An exposed phenylalanine stands near one end of a largely hydrophobic helix in the target, a DUF7793 domain-containing protein from Cytophaga hutchinsonii. The starting design, a 66-residue minibinder, lays two helices against this surface. The structures and binding effects described here all come from modelling, and none should be taken as an experimental result.

Target sequence: MSKKYESECIKFYIEEGILYGIYLAPVLTLEVAQEVVKQRLLFAAGVTYPVLADIRNIKSVTSQARAFFAKPESNTFISAGALIVNNIFLETIGNIFIYLNKPSIPSRLFRNEQDAVKWLKTFL

Starting binder sequence: SPIYSAAEKRRVRRMAARGVRRLERAMEREVARARREGDGAAVAEIRAKYEGQMQFLRDEVDRTLN

Predicted starting complex, target first:
Amino acid sequence: MSKKYESECIKFYIEEGILYGIYLAPVLTLEVAQEVVKQRLLFAAGVTYPVLADIRNIKSVTSQARAFFAKPESNTFISAGALIVNNIFLETIGNIFIYLNKPSIPSRLFRNEQDAVKWLKTFL
Amino acid sequence: SPIYSAAEKRRVRRMAARGVRRLERAMEREVARARREGDGAAVAEIRAKYEGQMQFLRDEVDRTLN
């Protein structure tokens, strides 16, 4: 039985050593971002995982939420991050975020989950 | 928060401008399709979505770099 977490904002589960974060909220506000990071840290329970972040449901991101995710503390216990996107808006926002934040962990955008999982497995 | 270099600012502005152009082209394709199908309400909705995304990108870059 794999453990799971679900709220109105996000769903977490672990499969084959990868921590999945499925964003359910359409607007990523500061409050949502703070809750997501808090709950991921509780869910990971001090274990470092490669993370798949599915952001395909997100329609907008506030500047405060983006700034919060840019903080190094927001990547605590993440060995690599894959962002799943399906539209030009999210692709553009994600690429700018990665370029400017220069995350300390390997970070990439993917258009499909299978390619992301294959890449994340190289960090197991 | 560190101040971005002139080169970094130029790169981000180019990335955003490319994103806006891609969004505009996608909007034009979807509007053309909706018009062929005779769906005027869909045209308005498509324009609102894409124009909002393009405006958000411009505003976000300005806030981030200034």
């Amino acid at each position: 039985m794999s453990k799971k977490y679900e709220s109105e904002c996000i769903k977490f589960y672990i499969e084959e050593g990868i921590l999945y974060g499925i964003y359910l909220a359409p607007v990523l506000t500061l409050e949502v971002a703070q809750e997501v990071v808090k709950q991921r840290l509780l869910f990971a329970a001090g274990v470092t995982y490669p993370v798949l972040a599915d952001i395909r449901n997100i329609k907008s991101v506030t500047s405060q939420a983006r700034a919060f995710f840019a903080k190094p503390e927001s990547n605590t216990f993440i060995s690599a991050g894959a962002l799943i996107v399906n539209n030009i808006f999210l692709e553009t926002i994600g690429n700018i975020f990665i370029y400017l934040n220069k995350p300390s962990i390997p970070s990439r955008l993917f258009r499909n989950e299978q390619d992301a999982v294959k890449w994340l497995k190289t960090f197991l | 928060s560190p101040i971005y270099s002139a080169a970094e600012k130029r790169r981000v502005r180019r990335m955003a401008a490319r994103g806006v152009r891609r969004l505009e082209r996608a909007m034009e394709r979807e509007v053309a399709r909706a018009r062929r199908e005779g769906d005027g309400a869909a045209v308005a909705e498509i324009r609102a979505k894409y124009e909002g995304q393009m405006q958000f990108l411009r505003d976000e870059v300005d806030r981030t770099l200034n």

Every substitution is in the binder. Each design is built on and compared with the reference, meaning the best design so far, which is initially the starting sequence.

## Design 1: positions 8 and 57

Glu8→Asn with Leu57→Trp gives much lower predicted affinity, and neither is kept. On the binder's first helix, Glu8 lies against target Tyr99 and forms a salt bridge with Lys102. Asparagine gives up the bridge but hydrogen-bonds to the tyrosine. On the second helix, Leu57 rests on target Thr92 and Ile93, and tryptophan extends to Phe89 and Ile96 as well, while binder Thr64 loses its packing against target Arg66. The indole may be too bulky to let the helix settle, although the two substitutions cannot be separated here.

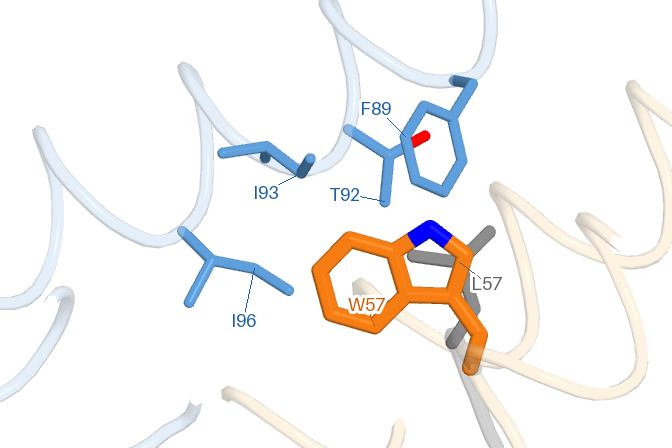
Leu57→Trp beside target Phe89, Thr92, Ile93 and Ile96, with the old side chain in gray, the new one in orange and target residues in blue. Each close-up shows one of several predicted models, with close polar atoms joined by dashes; a bond that most other predictions lack is treated as absent in the text.

## Design 2: position 57

Leu57→Arg, made alone, underperforms in silico by a wide margin and is discarded. The arginine cannot be placed reliably, so there are no new contacts to interpret. Leucine covers target Thr92 and Ile93, and burying a charge on that mostly nonpolar patch is probably costly.

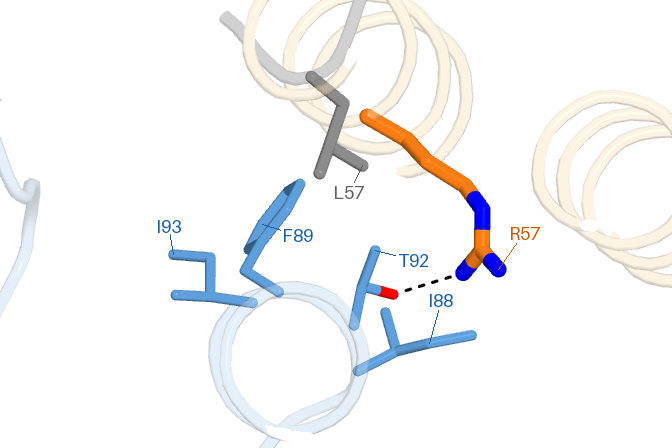
Leu57→Arg with target Ile88, Phe89, Thr92 and Ile93.

## Design 3: position 4

With Tyr4→Leu, predicted affinity is essentially unchanged, so tyrosine stays. Either side chain reaches from the binder's N-terminal loop to target Leu100, suggesting that an aliphatic group serves as well as a ring. Elsewhere, binder Glu60 gains packing against target Arg66, and binder Val12 loses contact with target Ile96.

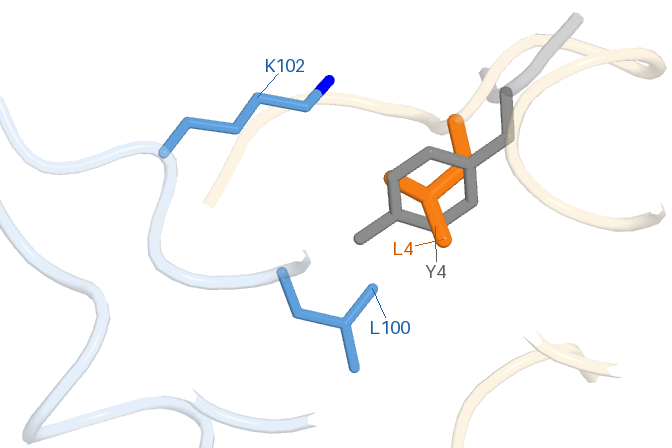
Tyr4→Leu near target Leu100 and Lys102.

## Design 4: positions 8 and 11

Glu8→Lys and Arg11→His together come out level with the reference and are not adopted. Both new side chains still lean on target Tyr99, and binder Phe56 picks up target Ser60. Reversing the charge at position 8 removes the salt bridge to target Lys102 at no evident net cost. That bridge probably contributes little, as is common for ion pairs exposed to water.

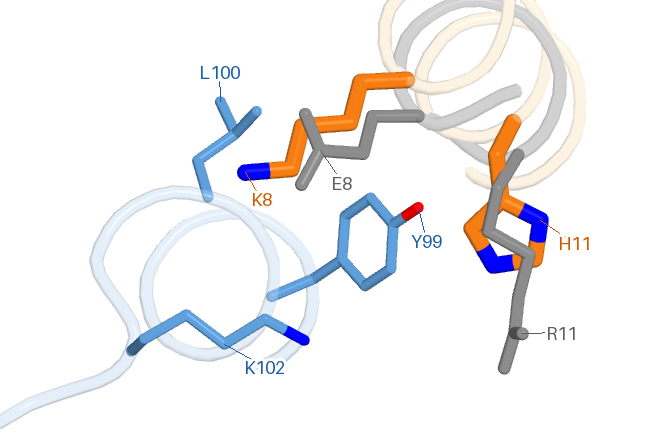
Glu8→Lys and Arg11→His alongside target Tyr99, Leu100 and Lys102.

## Design 5: positions 8 and 22

Combining Glu8→Gln with Arg22→Ala makes no appreciable difference in silico, and the reference stands. The salt bridges to target Lys102 and Glu91 both disappear, while contacts with target Tyr99 and Ile88 persist. Binder Arg22 also sits close to target Arg111, so removing it may relieve a repulsion as it sacrifices an attraction. Binder Thr64 again loses its packing on target Arg66. Since this loss and changes at position 8 are tolerated, tryptophan becomes the likelier culprit in design 1.

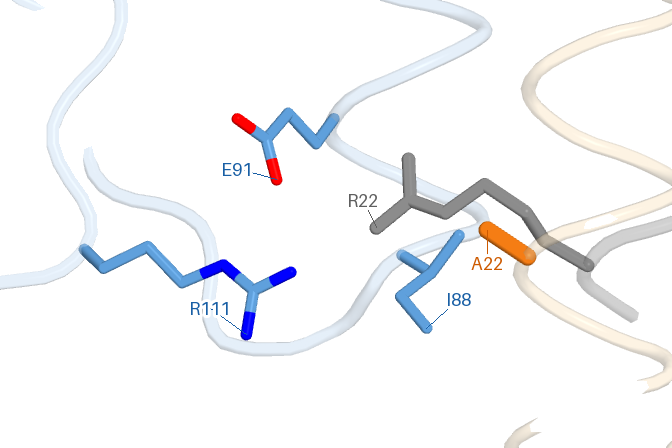
Arg22→Ala facing target Ile88, Glu91 and Arg111.

## Design 6: position 56

Predicted affinity holds steady with Phe56→Ile, which is not carried forward. From the second helix, phenylalanine spans target Val61 and Phe89, whereas isoleucine reaches only Phe89. Hydrophobic contact with that ring appears to suffice without an aromatic partner.

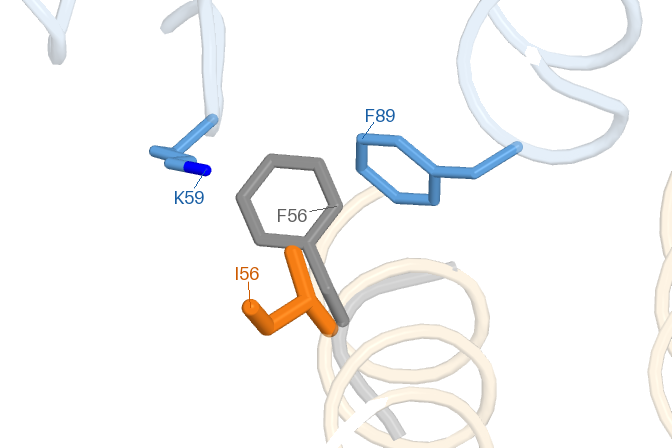
Phe56→Ile near target Lys59 and Phe89, with the old binder superposed on the new pose.

## Design 7: positions 16 and 19

The pair Ala16→Leu and Gly19→Gln underperforms in silico and is dropped. Both original residues are small and lie on the first helix, Ala16 grazing target Thr92 and Ile96, and Gly19 grazing Ile88 and Thr92. Glutamine makes fuller contact with Thr92, while leucine only brushes Ile96. Meanwhile, packing is lost between binder Leu23 and target Phe89, and between binder Thr64 and target Arg66. Added bulk may push the helices apart, though either substitution could be responsible.

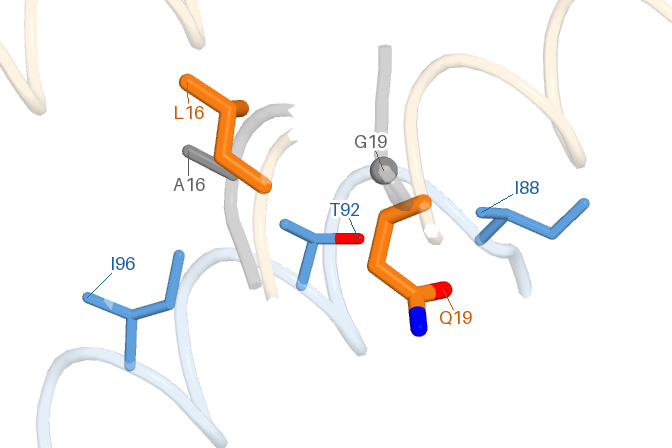
Gly19→Gln and Ala16→Leu opposite target Ile88, Thr92 and Ile96.

## Design 8: position 64

Thr64→Glu gives higher predicted affinity and becomes the reference. Near the end of the second helix, threonine lies against target Arg66 and hydrogen-bonds to it. Glutamate replaces those contacts with a salt bridge, and pairing a full negative charge with the guanidinium plausibly accounts for the gain.

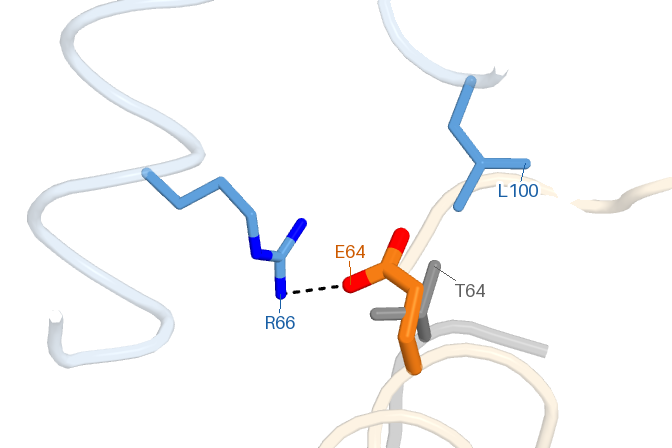
Thr64→Glu with target Arg66 and Leu100.

## Design 9: position 60

Adding Glu60→Asp produces a design that outperforms the new reference in silico, so Asp60 is carried forward with Glu64. Although binder Glu60 bridges to target Arg66 in the starting design, it only skims Ser63 and Arg66 once Glu64 is present. Aspartate, shorter by a methylene, restores the bridge. Its reach probably suits this arrangement, and it has less flexibility to lose on binding.

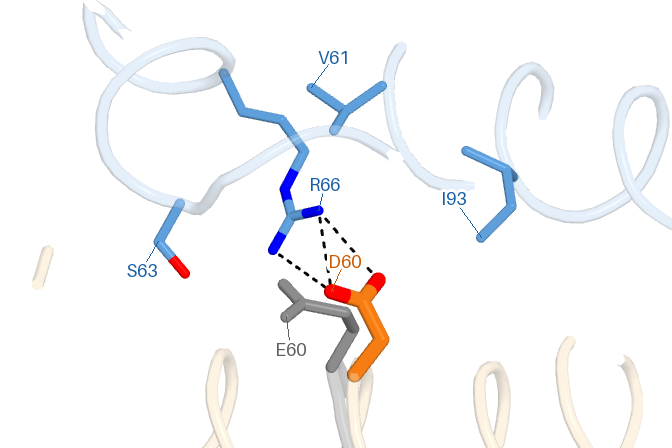
Glu60→Asp among target Val61, Ser63, Arg66 and Ile93.

## Design 10: positions 31 and 41

Val31→Ile and Ala41→Gly leave predicted affinity about where it is, and neither is retained. These residues belong to the first and second helices respectively, and neither makes persistent contact with the target before or after substitution, consistent with the flat result.

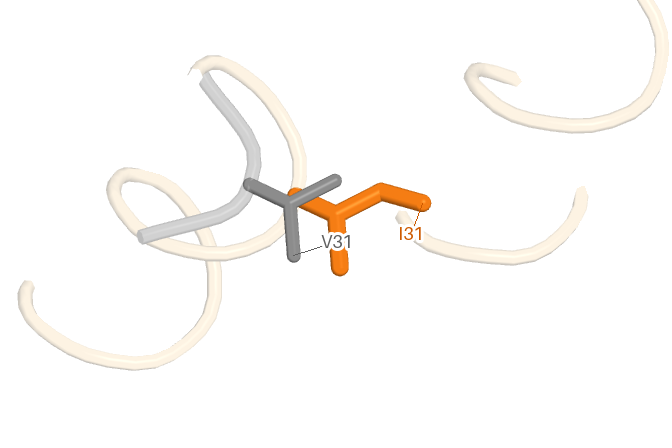
Val31→Ile, with no target residue near enough to be shown.

## Design 11: position 49

Lys49→Gln performs on a par with the reference in silico, so lysine remains. Neither side chain engages the target steadily from this part of the second helix, and the positive charge seems dispensable.

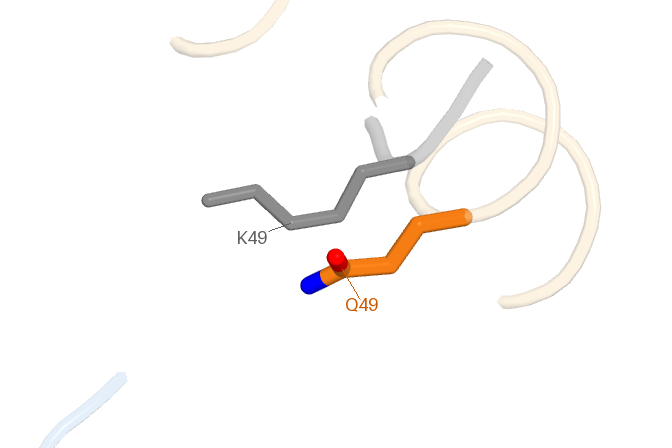
Lys49→Gln, with no target residue close enough to appear.

## Design 12: position 26

Ala26→Glu has no clear effect on predicted affinity, and the reference is unchanged. Alanine, on the first helix, scarcely reaches target Ile88, while the longer glutamate lies against it. A charged side chain presumably gains little from touching an isoleucine at the rim of the site.

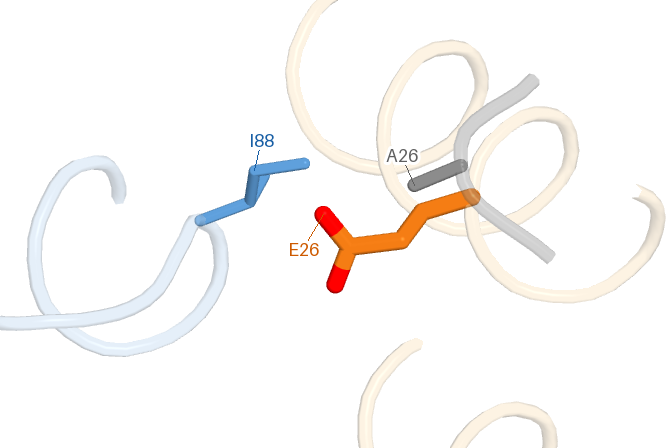
Ala26→Glu next to target Ile88.

## Design 13: positions 26 and 64

When Ala26→Glu is combined with Glu64→Trp, predicted affinity is higher, and both join Asp60 in the reference. Binder Glu26 again meets target Ile88. Tryptophan surrenders the salt bridge to target Arg66 but lies against that residue and Ser63, while reaching the target's hydrophobic Val61, Ile96, Phe97 and Leu100.

Because Ala26→Glu alone is neutral on the same background, the gain most likely belongs to Trp64. The broad indole seems to fill a hollow that threonine and glutamate leave open, and burying that surface is apparently worth more than the ion pair.

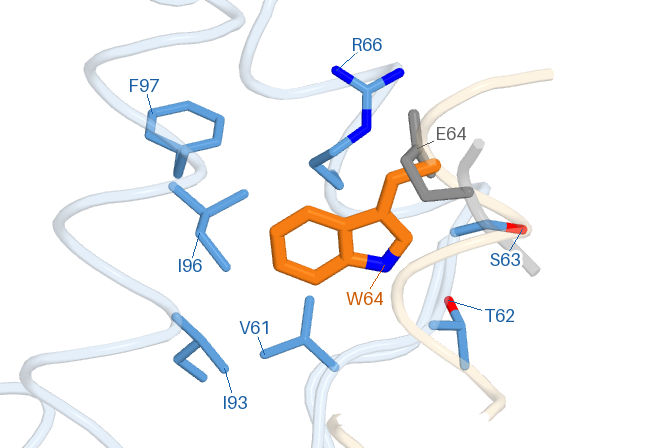
Glu64→Trp amid target Val61, Thr62, Ser63, Arg66, Ile93, Ile96 and Phe97.

## Design 14: positions 8 and 19

Glu8→Gln with Gly19→Tyr underperforms severely in silico, and both are set aside. Gln8 loses the bridge to target Lys102 but keeps Tyr99 and adds Leu100. Where glycine hardly meets the target, tyrosine presses on Ile88, Glu91 and Thr92 and hydrogen-bonds to Asn95. Binder Trp64 also gains target Ile93. However, binder Leu23 and Gln53 both let go of target Phe89, and binder Glu26 leaves Ile88.

Gln8 is tolerated in design 5, so suspicion falls on the tyrosine. It may act as a wedge, making contacts of its own while lifting its neighbours off the target.

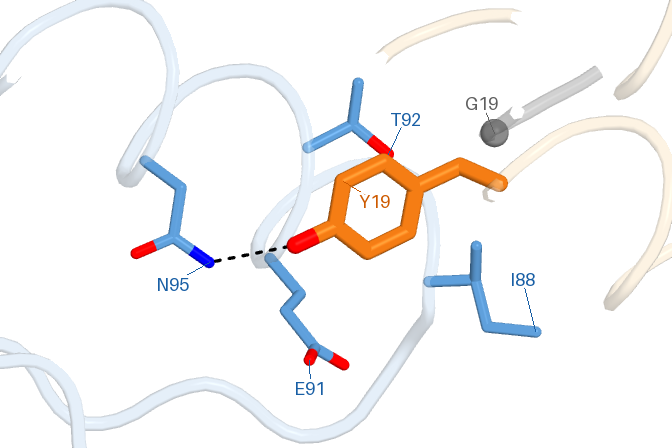
Gly19→Tyr against target Ile88, Glu91, Thr92 and Asn95.

## Design 15: positions 22 and 26

Arg22→Tyr and Glu26→Gln roughly match the reference in predicted affinity and are not taken up. Both positions stay in contact with target Ile88. As with alanine at position 22, tyrosine removes both the bridge to target Glu91 and the like-charge approach to Arg111, effects that may cancel.

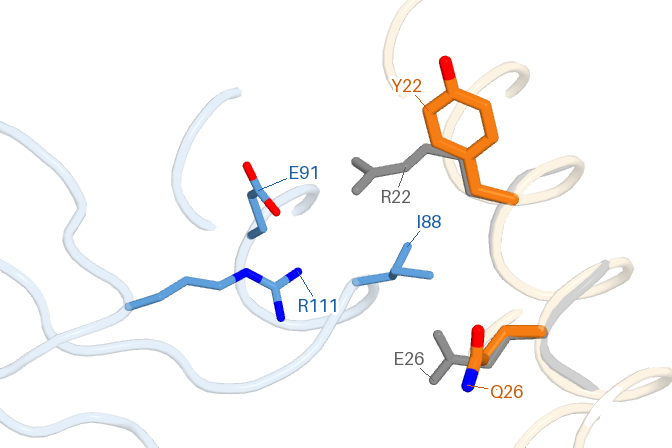
Arg22→Tyr and Glu26→Gln near target Ile88, Glu91 and Arg111.

## Design 16: positions 53 and 56

Gln53→Leu with Phe56→Val is neutral in silico, leaving the reference in place. Both positions still touch target Phe89, though binder Leu23 no longer does. Valine cannot match phenylalanine's reach to target Ser60, Val61 and Ile93, and binder Trp64 now contacts Ile93. The more hydrophobic Leu53 might offset these losses, but the contacts do not settle the question.

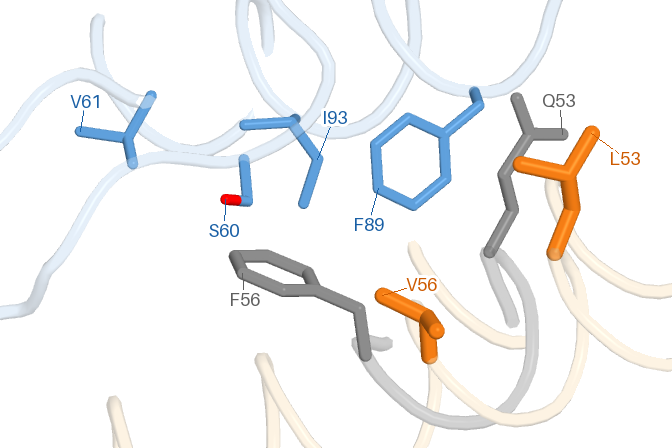
Phe56→Val and Gln53→Leu with target Ser60, Val61, Phe89 and Ile93.

## The best design and what the target favors

Design 13 is the best overall, carrying Ala26→Glu, Glu60→Asp and Thr64→Trp relative to the start. Its predicted affinity is much higher than that of the starting design, and its interface is modelled with confidence.

Final binder sequence: SPIYSAAEKRRVRRMAARGVRRLEREMEREVARARREGDGAAVAEIRAKYEGQMQFLRDDVDRWLN

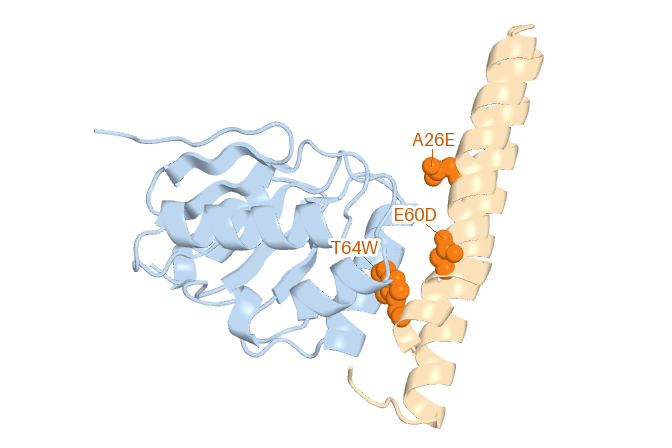
The whole final complex, with the target in pale blue, the binder in pale orange and side chains that differ from the start as orange spheres.

The predictions favor a binder that closely covers the target's hydrophobic stripe from Ile88 to Leu100. On the first helix, binder Val12 and Met15 cover target Ile96 and Tyr99, while Leu23 covers Ile88 and Phe89. On the second, binder positions 53, 56 and 57 gather around target Phe89. Leucine is preferred at 57, whereas 56 accepts smaller hydrophobic side chains. The predicted gains cluster around target Arg66, with a large aromatic residue at binder position 64 and a short acidic one at 60. Aspartate's advantage is seen alongside Glu64, however, and its bridge is not among the final design's steady contacts.

Binder positions 4, 8, 11, 22 and 26 appear permissive, and the salt bridges to target Lys102 and Glu91 look optional. The predictions argue against arginine at 57 and, less directly, against tryptophan there or added bulk around Ala16 and Gly19. They favor small side chains where the helices already lie close, and a large one where the target offers room, between its Arg66 and Phe97.